The target was a hydrogenase maturation protease from a candidate-phyla bacterium, a member of a family that trims the large subunit of hydrogenase as that enzyme matures. All the structures and binding effects below were computed; none was measured at the bench.

The site posed a mixed chemical problem. Its centre was greasy, with Leu79, Ala95, Met98 and Phe99 on helices and Pro83, Leu91 and Pro92 on loops. Around this lay polar and charged groups: Glu42, Asn46, Asp50, Asn80, Thr102 and His103. A binder had to cover the first group without leaving the second unanswered. The starting design was a small helical protein that met the site mainly with helices 1 and 2 and the loop between them.

Target sequence: MKIILCGIGDKEAGDDFFGPYIISQIKETSNLKKINCGNIPENYLNKIIDQEPDLVVFFDTLRIDNDNAVTIIVDEELLNLNPGSTSTHNLPFSAVYMFIKTHCRANVWLVGIKALSYTELTDRTKQAAARIAGYLNALDGKGEIDIMKIYENLSHILR

Starting design, the first current lead: DDDDDDDEDYSERAKRFLKAIKRQAKKMAKNGWPVDEVFKIFEILVELFAKRYGLPDEAIEYLKGRVEEIAEELEEQ

Folding the sequences together gives this model.
Amino acid sequence: MKIILCGIGDKEAGDDFFGPYIISQIKETSNLKKINCGNIPENYLNKIIDQEPDLVVFFDTLRIDNDNAVTIIVDEELLNLNPGSTSTHNLPFSAVYMFIKTHCRANVWLVGIKALSYTELTDRTKQAAARIAGYLNALDGKGEIDIMKIYENLSHILR
Amino acid sequence: DDDDDDDEDYSERAKRFLKAIKRQAKKMAKNGWPVDEVFKIFEILVELFAKRYGLPDEAIEYLKGRVEEIAEELEEQ
Repeated sequence: MKIILCGIGDKEAGDDFFGPYIISQIKETSNLKKINCGNIPENYLNKIIDQEPDLVVFFDTLRIDNDNAVTIIVDEELLNLNPGSTSTHNLPFSAVYMFIKTHCRANVWLVGIKALSYTELTDRTKQAAARIAGYLNALDGKGEIDIMKIYENLSHILR
Repeated sequence: DDDDDDDEDYSERAKRFLKAIKRQAKKMAKNGWPVDEVFKIFEILVELFAKRYGLPDEAIEYLKGRVEEIAEELEEQ
């Protein structure tokens, strides 16, 4: 199973750095690749599609009611996101999802967290990012990777 | 210049692209998305598609016209 991890966010906007901060801690393997998208994930869509991944996971901040939970939104659930829910300014995330799905068969996930500050990278966000990266770095690159096991573990990280 | 297959692949990809867009547009509208916002997303997707395959302006205008038709159908529902 080939997985591409994508971080969306702004280094200078506090907790909005969540996605790229995770990506900075990832060690690539033959089956686990990473992309720092910054604020412009649309510039990397062709790079993602051309690798023909089985799973693409985006990490971003979300405008959600739950201050402390990591939220995972999978596949067609992404069509229910309001246009202003993610940190992308020029492109709603549903369009990112739709473009990937029209060009490859990957599952597409968004793993999100509510920003607590836009001026500082908070300890809550650093801890969430480190736990996510620690889990992902521990994945066995030699064995089969169960997509549902990944979902379950990511779902429990900040519960 | 001797790869006519790319032109045929583009035409079939565009057909599948528009079909996928139409299906997703109906879901977005049923989920309460304003049709104007759905249309703005489709224009972005056409621009991304055009950039990926190097489409000429005529093909881009055709695709935008088809996307506008999809948006008009949604408004009538």

## Round 1: L48Y

The change replaced Leu48, on helix 2 of the binder, with tyrosine. Leu48 had rested against the target's Phe99. By the model, the tyrosine version was less likely to bind, and the lead was kept. No trustworthy pose came back, so the new contacts are unknown. Tyrosine is bulkier than leucine and carries a hydroxyl, and either feature may have suited this greasy spot poorly.

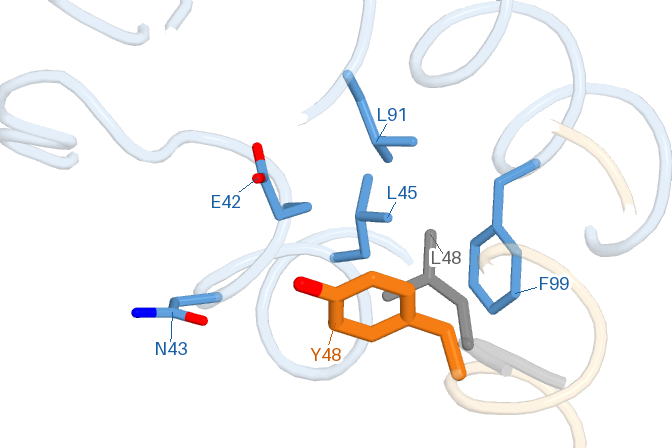
Close-up of L48Y near target residues Glu42, Leu45, Leu91 and Phe99, with the old side chain gray, the new one orange and the target blue. Here and below, any dashes link polar atoms that lie close in one sampled model; some don't hold up in repeat predictions, and the text doesn't count them.

## Round 2: Q24L + L48A

Two binder residues changed together. Gln24, on helix 1, had lain against the target's Leu79 and Met98; Leu48 had covered Phe99. The pair was expected to reduce affinity, and neither change was carried forward. The model did not settle on a reliable pose. Alanine is much smaller than leucine, so cover over Phe99 was probably lost, but the share owed to Q24L cannot be separated.

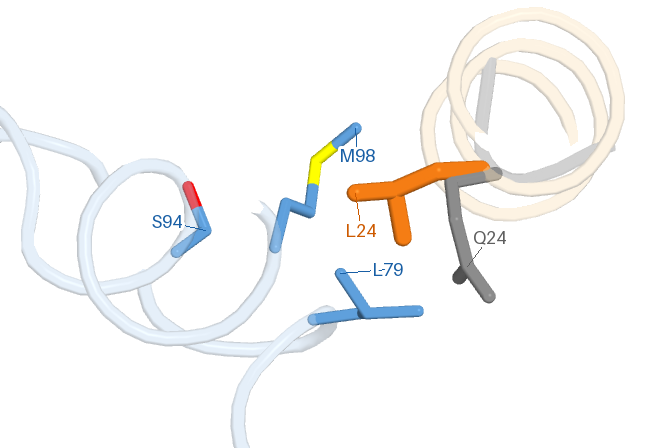
Close-up of Q24L, laid onto the earlier design's pose, near target residues Leu79, Ser94 and Met98.

## Round 3: F49W + R52Y

Both changes fell on helix 2. Phe49 had made only light contact with the target's Phe99 and His103. Arg52 had done more, with a hydrogen bond to Asn46 and a salt bridge to Asp50. Predicted affinity decreased, and the lead stayed as it was. Again the pose was too uncertain to read. Tyrosine has no positive charge to offer Asp50, which may be part of the cause, though the tryptophan was never tested alone.

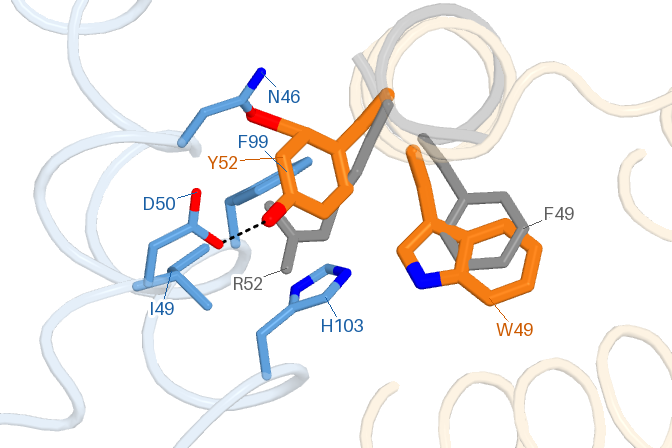
Close-up of R52Y and F49W near target residues Asn46, Asp50, Phe99 and His103.

## Round 4: L45H

Leu45, on helix 2 of the binder, had sat among the target's Ala95, Met98 and Phe99. Histidine took its place. The change was predicted to destabilize the complex and was set aside. There was no dependable pose to show where the histidine went. A likely reason is polarity: histidine is a poorer match than leucine for three apolar neighbours.

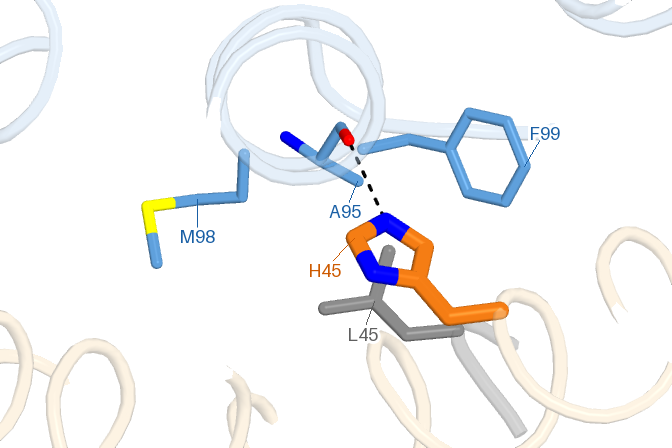
Close-up of L45H near target residues Ala95, Met98 and Phe99.

## Round 5: A20M

Ala20, on helix 1, had only grazed the target's Thr102. Methionine offered a longer, greasier side chain. Predicted affinity was essentially unchanged, and the current lead was retained. The methionine did lie more fully against Thr102, but contact with a partly polar residue at this spot seems to have added little.

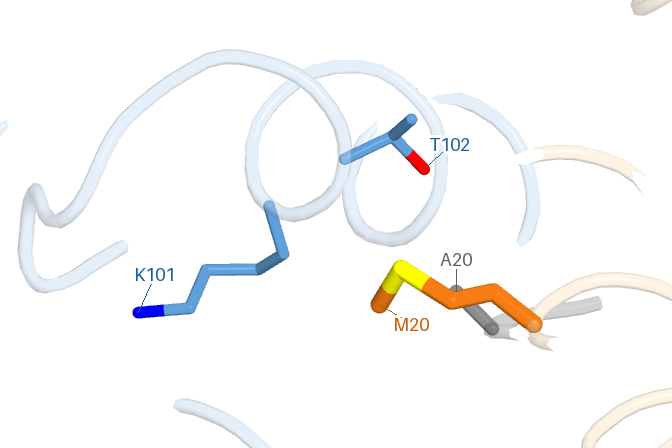
Close-up of A20M near target residues Lys101 and Thr102.

## Round 6: R16K + F17L

These neighbours sit on helix 1 of the binder. Arg16 had no steady contact with the target, while Phe17 had covered Phe99 and Thr102. Together the changes were expected to enhance affinity, and both were carried forward into a new lead.

The binder shifted on the target. Lys16 and Leu17 both lay against Thr102, Gln24 formed hydrogen bonds to Ser94 and to the backbone of Leu79, and Phe49 settled on His103. Leu45 lost its contact with Met98. Perhaps the smaller leucine let the helix resettle, but the two changes were not tested apart.

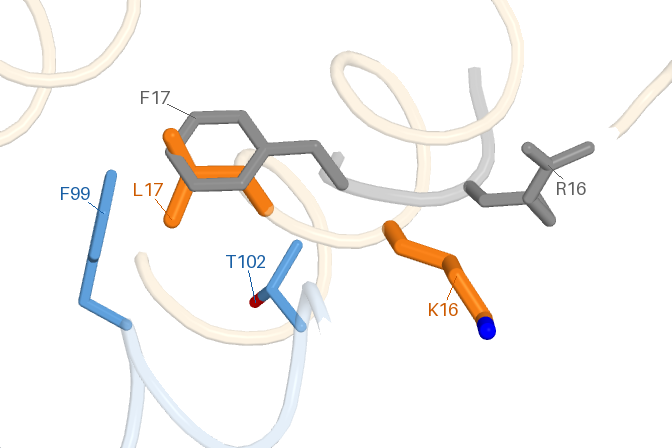
Close-up of F17L and R16K near target residues Phe99 and Thr102.

## Round 7: A20V

In the new lead, Ala20 lightly touched the target's Met98. Valine added bulk there. By the model, this version was far less likely to bind, and alanine was kept. No pose could be relied on. Valine is branched close to the backbone and tends to suit helices less well than alanine, which may have mattered more than any contact.

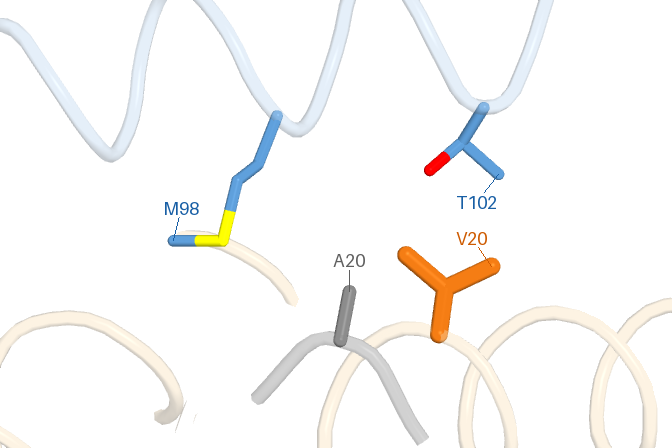
Close-up of A20V near target residues Met98 and Thr102.

## Round 8: Q24T + R52P

Gln24 now held Ser94 and the backbone of Leu79 by hydrogen bonds and lay against Met98. Arg52 covered the target's Asn46 and Ile49 and kept its salt bridge to Asp50. Threonine and proline replaced them. The pair was predicted to destabilize the complex severely, so the lead did not change. The resulting pose was unclear. Proline commonly disrupts a helix and also removes the arginine's charge, so it is a plausible culprit, though threonine's part remains unknown.

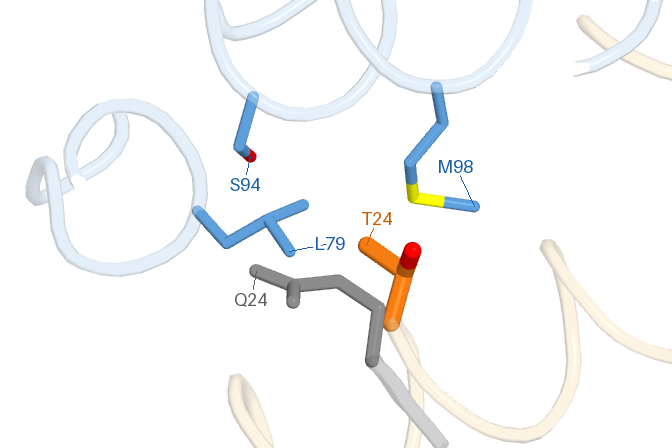
Close-up of Q24T, laid onto the earlier design's pose, near target residues Leu79, Ser94 and Met98.

## Round 9: K27R + L45A

Lys27, on helix 1, had brushed the target's Leu79 and Asn80. Leu45, on helix 2, had covered Ala95. The first change kept the positive charge; the second trimmed a greasy side chain. A large drop in predicted affinity followed, and neither was adopted. The model gave no firm placement for either residue. Lost apolar bulk at position 45 may have contributed, but the pair leaves this unproven.

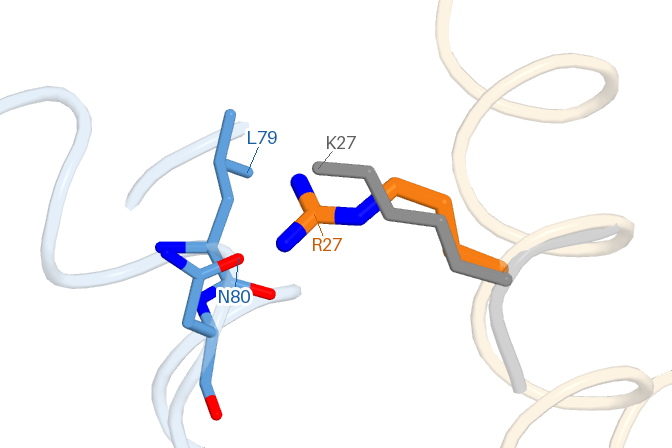
Close-up of K27R, laid onto the earlier design's pose, near target residues Leu79 and Asn80.

## Round 10: A20G + I41L

Ala20 still touched Met98 only lightly. Ile41, on helix 2, had rested on the target's Leu91 and Pro92. Glycine and leucine were put in their places. The combination was expected to reduce affinity, and the lead was left alone. Gly20 kept the same faint contact, while Leu41 moved to Asn90, where Ile44 joined it. Trading two apolar neighbours for a polar one may have cost something, as may glycine's flexibility within a helix.

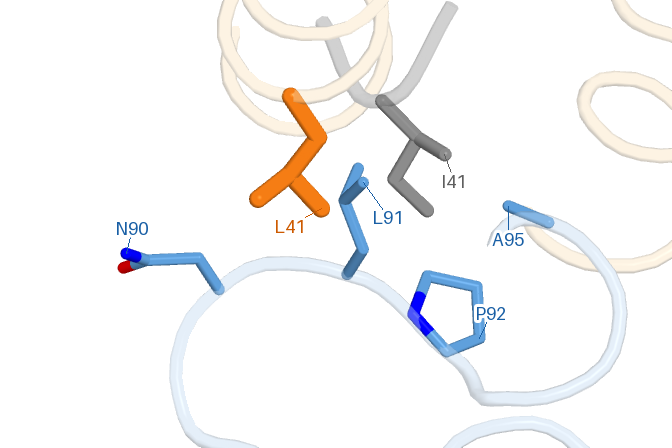
Close-up of I41L near target residues Asn90, Leu91, Pro92 and Ala95.

## Round 11: I41Y + F49Y

Two tyrosines went onto helix 2. Ile41 had covered Leu91 and Pro92 of the target, and Phe49 had lain on His103. The model judged this version less likely to bind, and both changes were dropped. Tyr41 kept its two neighbours and added Asn90, but Tyr49 made only weak contact with Phe99 and His103. Elsewhere, Ala20 gained Met98 as Gln24 lost it. Added polarity at position 49 may have hurt, though the contacts do not settle which tyrosine mattered.

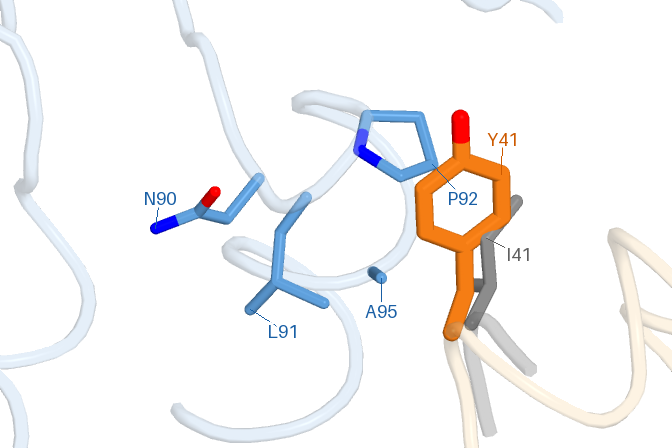
Close-up of I41Y near target residues Asn90, Leu91, Pro92 and Ala95.

## Round 12: W33I

Trp33 sat in the loop between helices 1 and 2 of the binder, against the target's Pro83. Isoleucine replaced it. The change was predicted to stabilize the complex by a wide margin, and it was carried forward as the new lead. Ile33 still covered Pro83, and the binder's Met28 now reached the same proline. The smaller side chain may have left room for both.

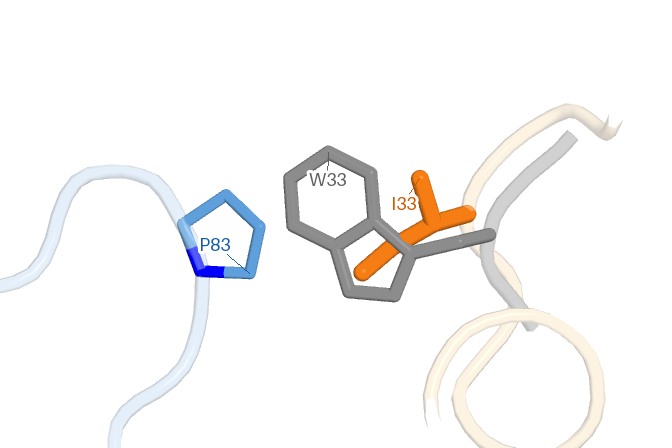
Close-up of W33I near the target's Pro83.

## Round 13: L48F

Leu48 now lay against the target's Glu42 and Phe99. Phenylalanine kept the position greasy but made it larger and aromatic. Predicted affinity decreased sharply, and leucine stayed in the lead. No convincing pose emerged. Since this side chain has no polar group, excess size is the more likely fault here.

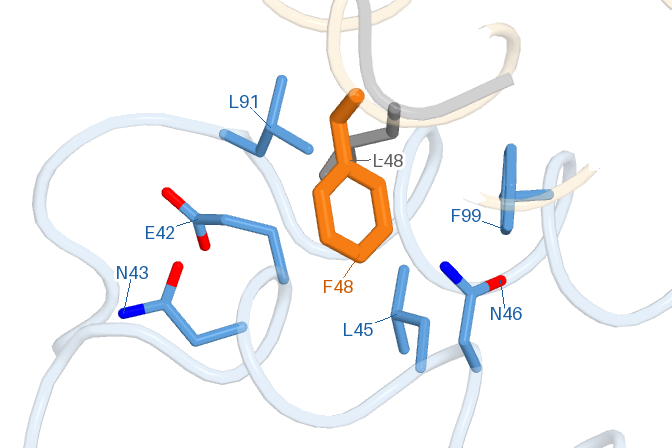
Close-up of L48F, laid onto the earlier design's pose, near target residues Glu42, Leu45, Asn46, Leu91 and Phe99.

## Round 14: R66E

Arg66, on helix 3 of the binder, had no steady contact with the target. Glutamate reversed its charge. The change was expected to reduce affinity, and arginine was retained. Glu66 touched nothing on the target either, so the contacts do not explain the result.

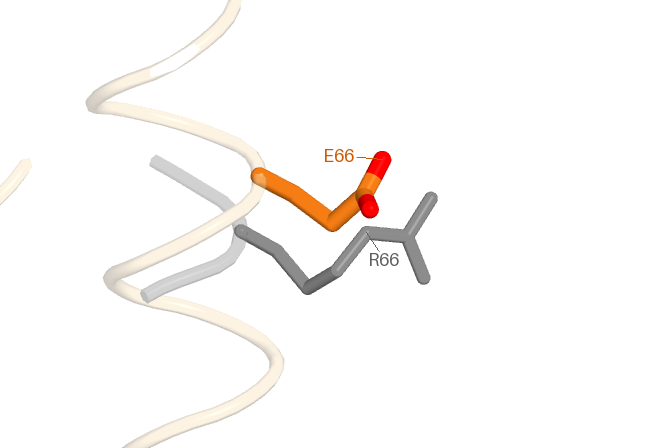
Close-up of R66E, with no target residue near enough to be drawn.

## Round 15: A20V

This change was tried again, now on the lead carrying Ile33. Ala20 was still only skimming Met98. By the model, valine again made binding far less likely, and alanine was kept.

This time there was a pose to inspect, and it had shifted. Val20 skimmed Thr102 instead. Asn31 gained a hydrogen bond to Asn80, Ile41 reached Ala95 and Ile44 reached Pro92. Against that, Arg13 left His103, and Lys16 and Gln24 lost their hydrogen bonds to the backbones of Lys101 and Leu79. Those losses on helix 1 may outweigh the gains.

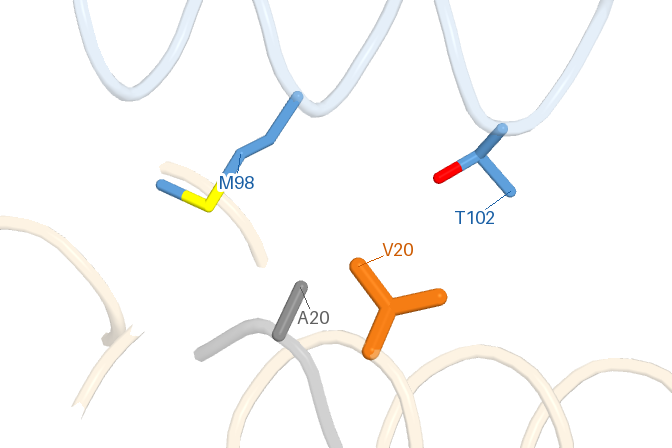
Close-up of A20V in the lead carrying Ile33, near target residues Met98 and Thr102.

## Round 16: F42L + L48F

Phe42, on helix 2, had covered the target's Met98, and Leu48 had covered Glu42 and Phe99. The pair was predicted to weaken the complex greatly, and the lead stood. The pose could not be trusted. L48F had done similar harm alone, so it probably accounts for much of this; what F42L added cannot be told.

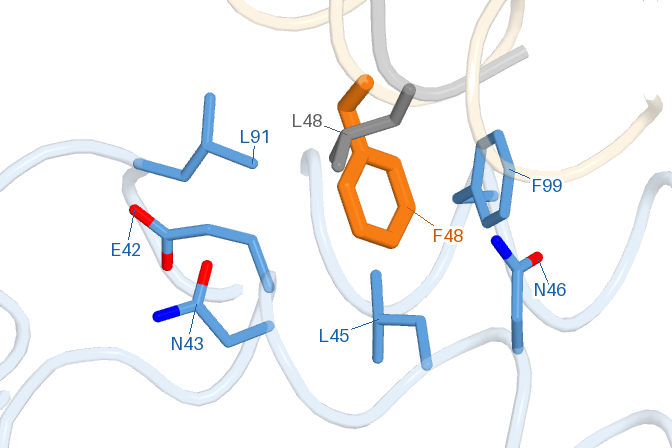
Close-up of L48F, laid onto the earlier design's pose, near target residues Glu42, Leu45, Asn46, Leu91 and Phe99.

## The overall best

The best design was the lead from round 12, carrying R16K, F17L and W33I. Its predicted affinity was far better than that of the starting design, and the model placed its interface with confidence.

Final design: DDDDDDDEDYSERAKKLLKAIKRQAKKMAKNGIPVDEVFKIFEILVELFAKRYGLPDEAIEYLKGRVEEIAEELEEQ

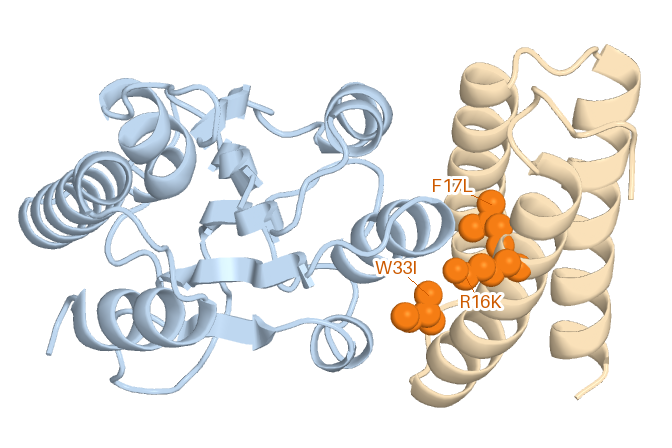
The whole final complex, with the target pale blue, the binder pale orange and the side chains that differ from the start shown as orange spheres.

## What this target wants from a binder

The predictions favor a greasy helix 2 whose side chains are closely matched in size. Leucine at position 48, against Phe99 and Glu42, is the clearest case: tyrosine and phenylalanine each failed alone, and alanine failed in a pair. Position 45, near Ala95 and Phe99, also appears to want leucine; histidine did worse alone, and alanine did worse alongside another change. Isoleucine at 41 and phenylalanine at 49 are sensible to keep, but their replacements were tested only in pairs.

At the polar edge, arginine at 52 answers Asp50 with charge and Asn46 with a hydrogen bond. Both replacements lacked that charge and both did worse, though always with a partner change. Glutamine at 24 offers hydrogen bonding beside Met98, with the same doubt.

On helix 1, position 20 favors a small residue such as alanine. Methionine was tolerated in the starting design, but valine is best avoided. Lysine at 16 with leucine at 17 helped as a pair near Thr102. In the loop, isoleucine at 33 suits Pro83 better than tryptophan did. Lastly, position 66 is a caution: a residue far from the target can still alter the prediction, for reasons its contacts do not show.